# A nanobody against a clostridial ribonuclease P protein

A phenylalanine sits on a helix of the ribonuclease P protein component from Clostridia, its ring surrounded by a surface rich in lysine and arginine. That surface was the site for a designed nanobody. All structures were computed, as was every verdict on binding, and nothing was measured.

Target sequence, possibly a single domain: MKNALKREKDFNYVFNKGKRVGCRTLTMVYAKSNELKVGFCVSKKHGKAVKRNYVKRVLRSAFHEYSKTLGDYYIAFIPKIRDTYCLKEISKDMQYLFSKENLFK

Starting nanobody: QVQLVESGGGLVQPGGSLRLSCAASGFDFDFINMYWVRQAPGKGPEWLSHMSGFFGFTKYTDSVKGRFTISRDNAKNTLYLQMNSLKPDDTAVYYCVARLAGQTGIKYWGQGTQVTVSS

In silico complex, binder last:
């Protein structure tokens, strides 16, 4: 995935310096940066490997809708624990969080 | 609400071992940086060890390096400190600390557990 958070130092920056905001399906942690990068924090509590990969795909698909309209931030998403993860619902929640925190250009 | 509850302290002879536990609730434990801090009588707090939330990297202060081991069990939302080769100088109240994101780096502390190393 292009624009992925990968390095531990970048995750540490976001989690140590960033702002945490939650909604029904997601927690978002974000910090101002010189580029846009995103990470999807999915753990064994979200399910087995197949389900975790599916959840990551839903999150990536939803985020891609907004990637060109966002400013320069490092962003980490932590999905809430749920039985099902719907693209439409996740996308609406992402838009809400980006709007609420004024992350759009 | 964030809660951190330490346990496993007690009286132990020099050279002995203890394992401290910190039961956590009220936050996304798996992804949060966690710390062990101790405070001996008449001294300021000493930040002993931390474990990063996402990648699990560990760091130790020189005074405990090689003797203490930080670990976590995400399934149980529990942080541990294995303390070996204990010395009288290790006598202190031991605190579990969580660092959640915020403008100033908000830290949450447990109530502490007493460790006493004495003959």
């Amino acid at each position: 995935m292009k624009n992925a958070l990968k390095r531990e130092k970048d995750f540490n920056y976001v989690f140590n310096k960033g702002k945490r905001v939650g909604c029904r399906t997601l927690t978002m942690v974000y910090a101002k940066s010189n580029e846009l990068k995103v990470g999807f924090c999915v753990s064994k509590k979200h399910g087995k490997a197949v389900k975790r990969n599916y959840v990551k795909r839903v999150l990536r698909s939803a985020f891609h809708e907004y990637s060109k309209t966002l400013g320069d931030y490092y962003i980490a998403f932590i999905p809430k624990i749920r039985d099902t993860y719907c693209l439409k619902e996740i996308s609406k929640d992402m838009q809400y969080l980006f709007s609420k925190e004024n992350l759009f250009k | 609400q964030v809660q951190l509850v330490e346990s496993g302290g007690g009286l132990v002879q020099p050279g002995g071992s203890l394992r401290l536990s910190c039961a956590a609730s009220g936050f996304d434990f798996d992804f949060i940086n966690m710390y062990w801090v101790r405070q001996a009588p008449g001294k300021g707090p000493e930040w002993l060890s931390h474990m990063s939330g996402f990648f699990g990297f560990t760091k130790y202060t020189d005074s405990v390096k090689g003797r203490f081991t930080i670990s976590r069990d995400n399934a149980k939302n529990t942080l541990y400190l294995q303390m070996n080769s204990l010395k009288p100088d290790d006598t202190a109240v031991y605190y579990c600390v969580a660092r959640l994101a915020g403008q100033t780096g908000i830290k949450y502390w447990g109530q502490g557990t007493q460790v006493t190393v004495s003959s």

Numbering runs sequentially along each chain, without an antibody scheme. Each trial made one replacement in the baseline, the best design up to that point.

## 1. Gly102 to Phe

Replacing Gly102 in CDR3 with Phe was predicted to weaken binding. The glycine had hydrogen bonded, backbone to backbone, with target Gly18, whereas the variant had no reliable pose. So close an approach probably left little room for a ring.

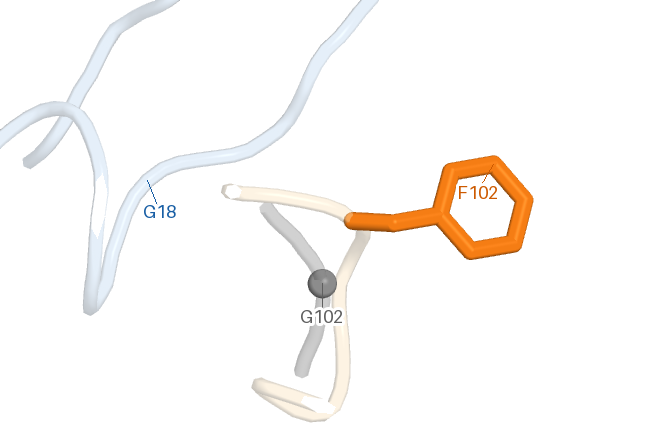
Gly102 to Phe beside target Gly18, with the old side chain gray, the new one orange and target residues blue. These views use one predicted model apiece and draw its polar contacts as dashes; a bond that most other predictions lack is treated as absent in the text.

## 2. Ser52 to Phe

Phe in place of Ser52 in CDR2 greatly weakened predicted binding. Serine had hydrogen bonded to target Glu8, and without it the complex could not be modelled with confidence. The ring offered no hydrogen bond donor and may have crowded the target helix.

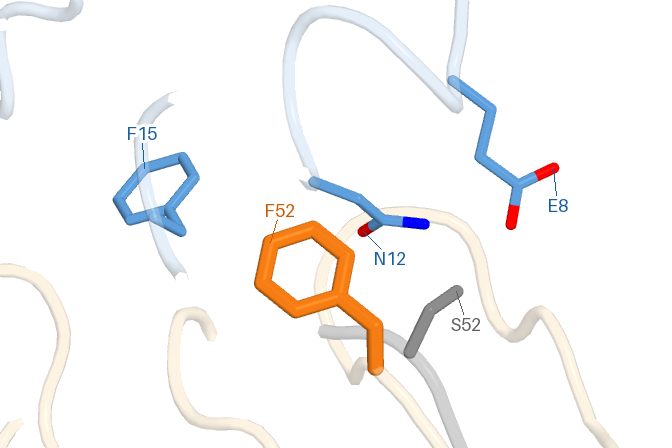
Ser52 to Phe near target Glu8, Asn12 and Phe15.

## 3. Gly102 to Leu

Changing Gly102 to Leu was predicted to weaken binding. No dependable pose emerged to replace the one with the backbone bond to target Gly18. Since aliphatic and aromatic side chains fared alike, bulk seemed the likely obstacle.

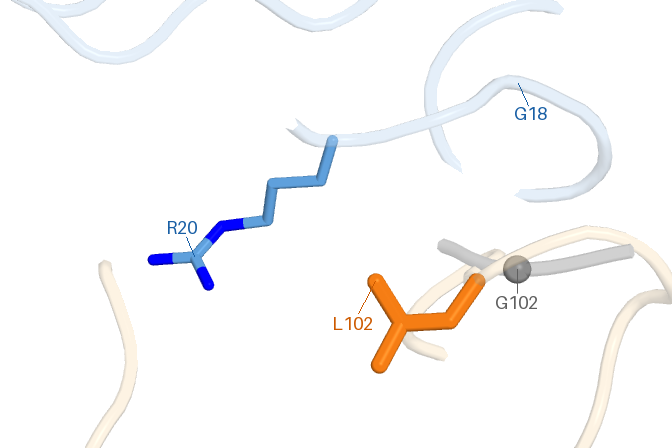
Gly102 to Leu near target Gly18 and Arg20.

## 4. Asp30 to Gln

With Asp30 in CDR1 changed to Gln, predicted binding weakened sharply. Aspartate had lain against target Ser43 and Lys45, hydrogen bonding to the first and forming a salt bridge with the second. Glutamine, longer and neutral, left the pose uncertain, perhaps because it could not reproduce that arrangement.

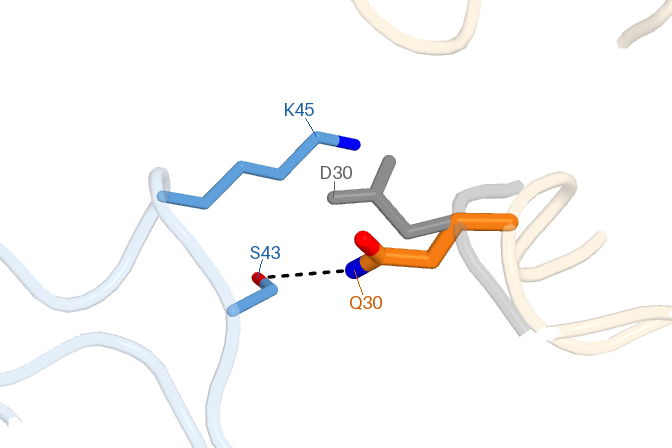
Asp30 to Gln beside target Ser43 and Lys45.

## 5. Phe54 to Trp

Replacing Phe54 in CDR2 with Trp left predicted binding about the same, and the baseline was retained. Phenylalanine had rested on target Phe11 and Cys41, and tryptophan reached Phe15 as well. This hydrophobic patch apparently accommodated a larger ring without rewarding it.

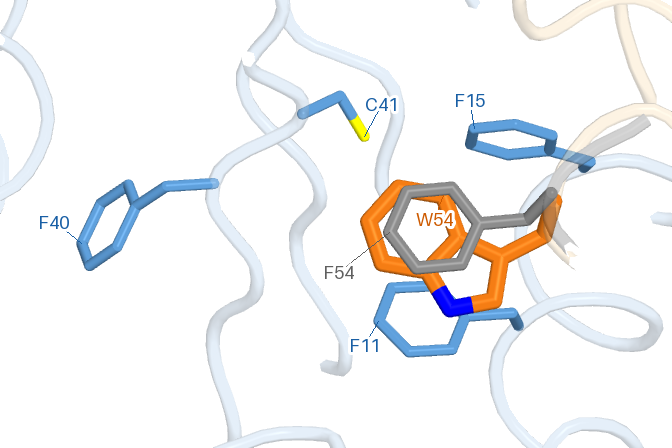
Phe54 to Trp among target Phe11, Phe15, Phe40 and Cys41.

## 6. Phe31 to Tyr

The replacement of Phe31 in CDR1 by Tyr was predicted to weaken binding severely. The original ring nestled among target Phe15, Cys41, Val42, Ser43 and Ile78, but the variant could not be placed reliably. This largely nonpolar pocket may have had neither room nor a partner for a hydroxyl.

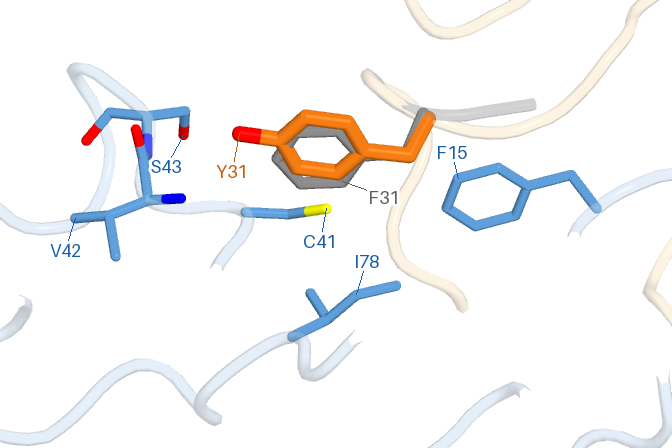
Phe31 to Tyr among target Phe15, Cys41, Val42, Ser43 and Ile78.

## 7. Phe57 to Thr

Changing Phe57 in CDR2 to Thr was predicted to strengthen binding, and the variant became the baseline. The ring had merely leaned on target Glu8, whereas threonine hydrogen bonded to it. A hydroxyl was plausibly a better neighbour for the carboxylate.

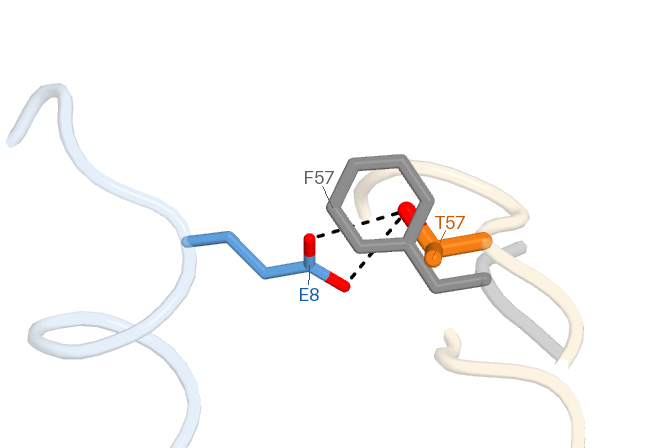
Phe57 to Thr beside target Glu8.

## 8. Asp30 to Glu

Glu in place of Asp30 was predicted to weaken binding greatly. Although the charge was preserved, no trustworthy pose remained. Together with the glutamine result, this suggested that engaging target Ser43 and Lys45 depended on aspartate's short reach.

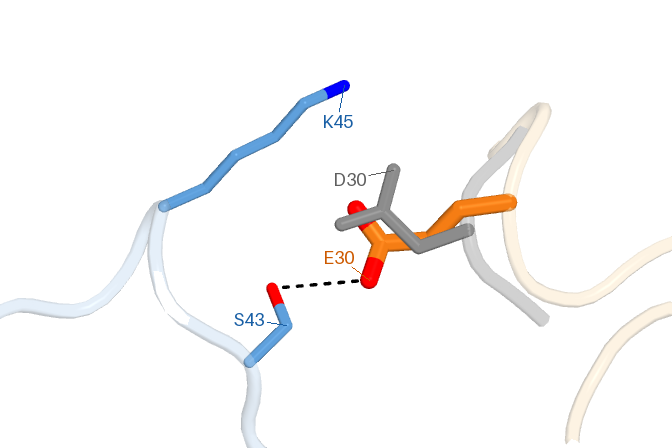
Asp30 to Glu beside target Ser43 and Lys45.

## 9. Thr104 to Pro

Replacing Thr104 in CDR3 with Pro strengthened predicted binding greatly and set a new baseline. Threonine had made no persistent contact, and proline only grazed target Asn16, Lys17 and Gly18.

The larger changes lay nearby. Binder Ala101 gained a backbone hydrogen bond to target Arg20, and Gly102 now paired with the backbones of target Phe15 and Arg20. Meanwhile binder Phe31 left Phe15, and binder Asn33 and Ser52 lost their hydrogen bonds to target Asn12 and Glu8, respectively. Proline restricts the main chain, so it probably favored a loop shape suited to the new pairing.

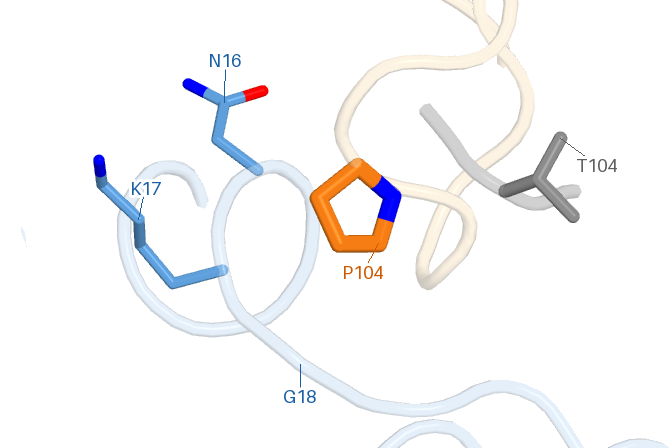
Thr104 to Pro near target Asn16, Lys17 and Gly18, with the old binder laid onto the new pose.

## 10. Gly102 to Leu

On the proline-containing baseline, changing Gly102 to Leu sharply weakened predicted binding. Leucine lay against target Arg20, but glycine's backbone bonds to Phe15 and Arg20 vanished, as did the bond from binder Ala101 to Arg20. Renewed contacts from binder Phe31 and Asn33 did not compensate. Again, a side chain here seemed to obstruct backbone pairing.

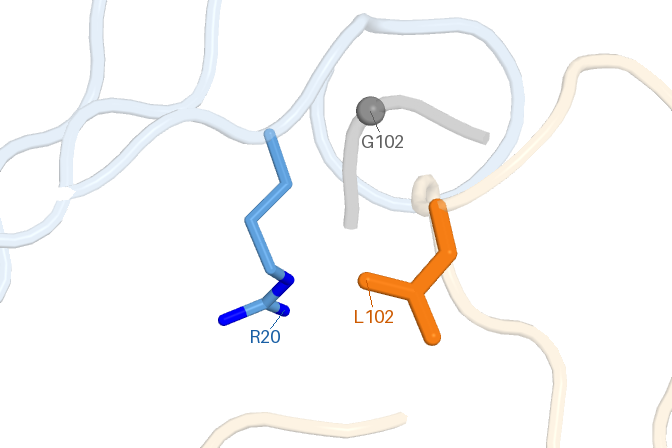
Gly102 to Leu beside target Arg20, with the old binder laid onto the new pose.

## 11. Asp28 to Phe

Replacing Asp28 in CDR1 with Phe was predicted to weaken binding substantially. Aspartate had formed a salt bridge with target Arg20 and touched Ile78. The ring spread over target Ser43, Lys45, His46, Ile78 and Ile81, but the salt bridge disappeared, along with the CDR3 backbone bonds to Phe15 and Arg20. Broader packing apparently could not replace these polar links.

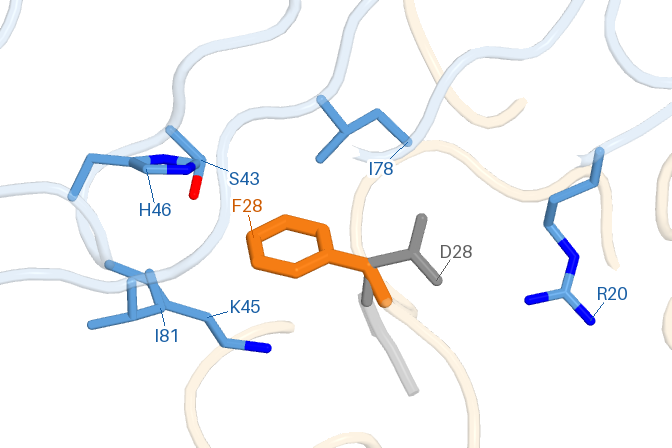
Asp28 to Phe among target Arg20, Ser43, Lys45, His46, Ile78 and Ile81.

## 12. Phe55 to Tyr

Predicted binding became far weaker when Phe55 in CDR2 was changed to Tyr. Phenylalanine had packed against target Arg7, Glu8 and Phe11. Of these, tyrosine kept only Glu8, while hydrogen bonding to the backbone of target Lys6. In CDR3, Ala101 gained a backbone bond to target Phe15, but the baseline's bonds from Ala101 and Gly102 were lost. Satisfying the hydroxyl may have shifted the whole binder.

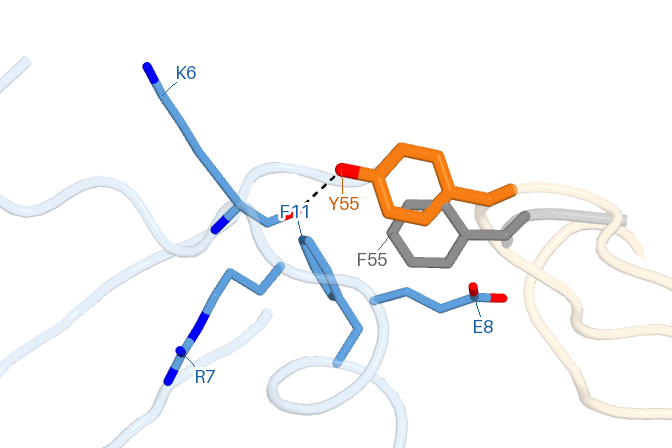
Phe55 to Tyr near target Lys6, Arg7, Glu8 and Phe11.

## 13. Asp28 to Val

Val in place of Asp28 was predicted to weaken binding greatly. It only brushed target Ser43 and Ile78, and binder Asp30 no longer packed against target Lys45. Both replacements of Asp28 removed the salt bridge to Arg20, which pointed to the charge as the important feature.

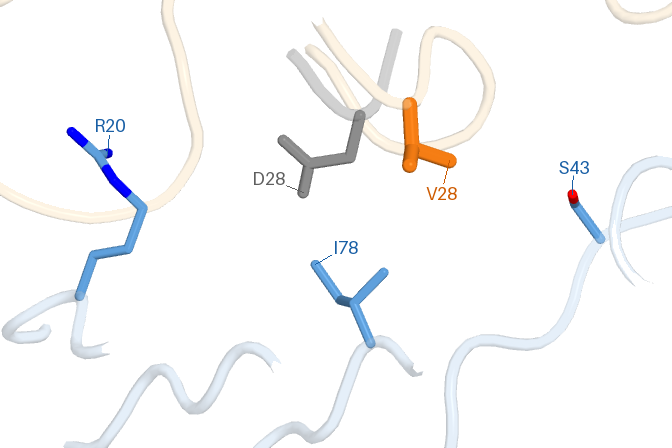
Asp28 to Val near target Arg20, Ser43 and Ile78.

## 14. Ala101 to Leu

Changing Ala101 in CDR3 to Leu brought a large weakening of predicted binding. Alanine had touched target Phe15 and Val29 and made a backbone bond to Arg20. Leucine kept only the Phe15 contact, and binder Gln103 also lost touch with Arg20. Despite gains elsewhere, the larger side chain seemed to displace the loop.

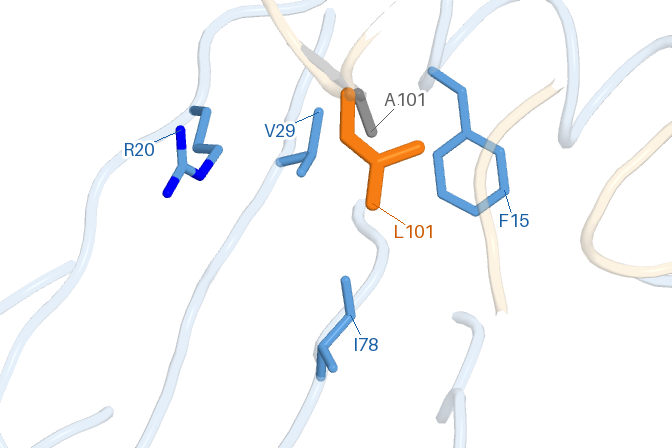
Ala101 to Leu among target Phe15, Arg20, Val29 and Ile78.

## 15. Phe54 to Met

Replacing Phe54 with Met was predicted to strengthen binding, and the replacement was carried forward. Methionine kept the packing on target Phe11 and Cys41 and added Phe15. Tryptophan had reached the same residues without benefit on an earlier baseline, so the contacts alone did not explain the gain. A flexible chain may have fitted the patch more closely.

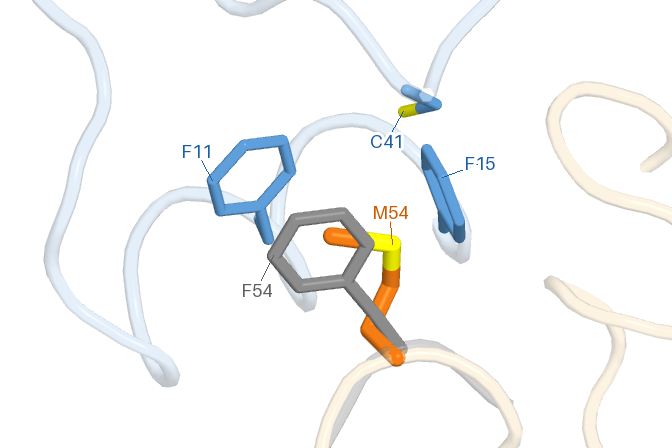
Phe54 to Met among target Phe11, Phe15 and Cys41.

## 16. Ala101 to Val

Changing Ala101 to Val weakened predicted binding. Valine preserved both the packing on target Phe15 and the backbone bond to Arg20. However, binder Gln103 lost contact with Arg20 and binder Asp28 with target Ile78, while the binder gained contacts with target Glu8, Asn16 and Lys17. As with leucine, added bulk appeared to unsettle the neighbours.

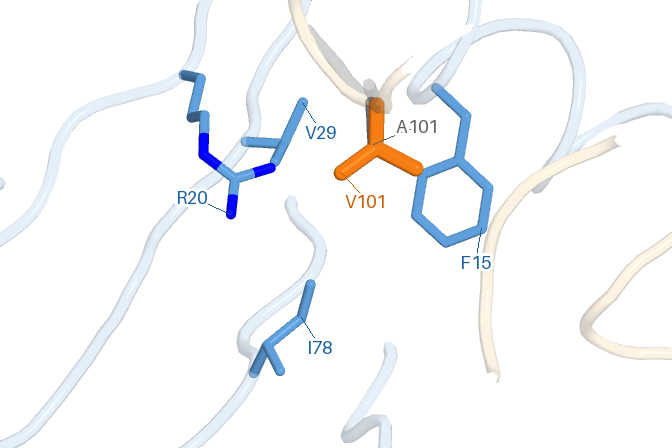
Ala101 to Val among target Phe15, Arg20, Val29 and Ile78.

## What the target favored

The best design combined Phe57 to Thr, Thr104 to Pro and Phe54 to Met. It had a confidently modelled interface and was predicted to bind far more strongly than the starting nanobody.

Final sequence: QVQLVESGGGLVQPGGSLRLSCAASGFDFDFINMYWVRQAPGKGPEWLSHMSGMFGTTKYTDSVKGRFTISRDNAKNTLYLQMNSLKPDDTAVYYCVARLAGQPGIKYWGQGTQVTVSS

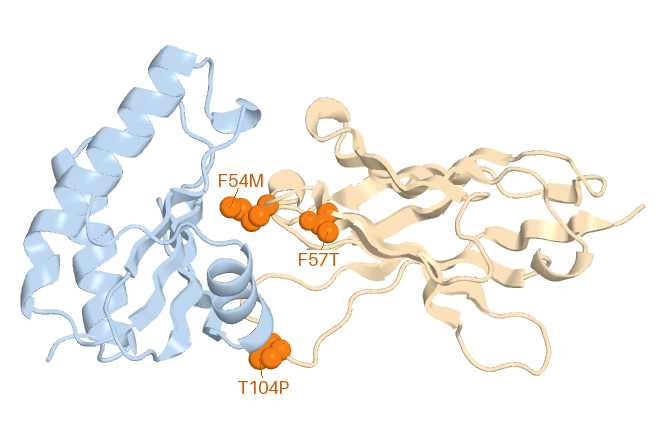
The final complex, with the target pale blue, the binder pale orange and side chains differing from the start as orange spheres.

The predictions favored a hydrophobic core of binder Phe31 against target Cys41, Val42 and Ile78, flexible Met54 against Phe11, Phe15 and Cys41, and Phe55 against Glu8 and Phe11. Around it they favored short polar side chains: binder Asp28 for target Arg20, Asp30 for Ser43 and Lys45, and Thr57 for Glu8. Framework Asn74 and Asn77 also hydrogen bonded to target Lys45 but were never varied. In CDR3, small Ala101 and Gly102, apparently shaped by Pro104, supplied backbone bonds to target Phe15 and Arg20.

The predictions argued against bulk at binder positions 52, 101 and 102, a hydroxyl on the rings at 31 and 55, a nonpolar residue at 28, and a longer side chain at 30, even one with the same charge.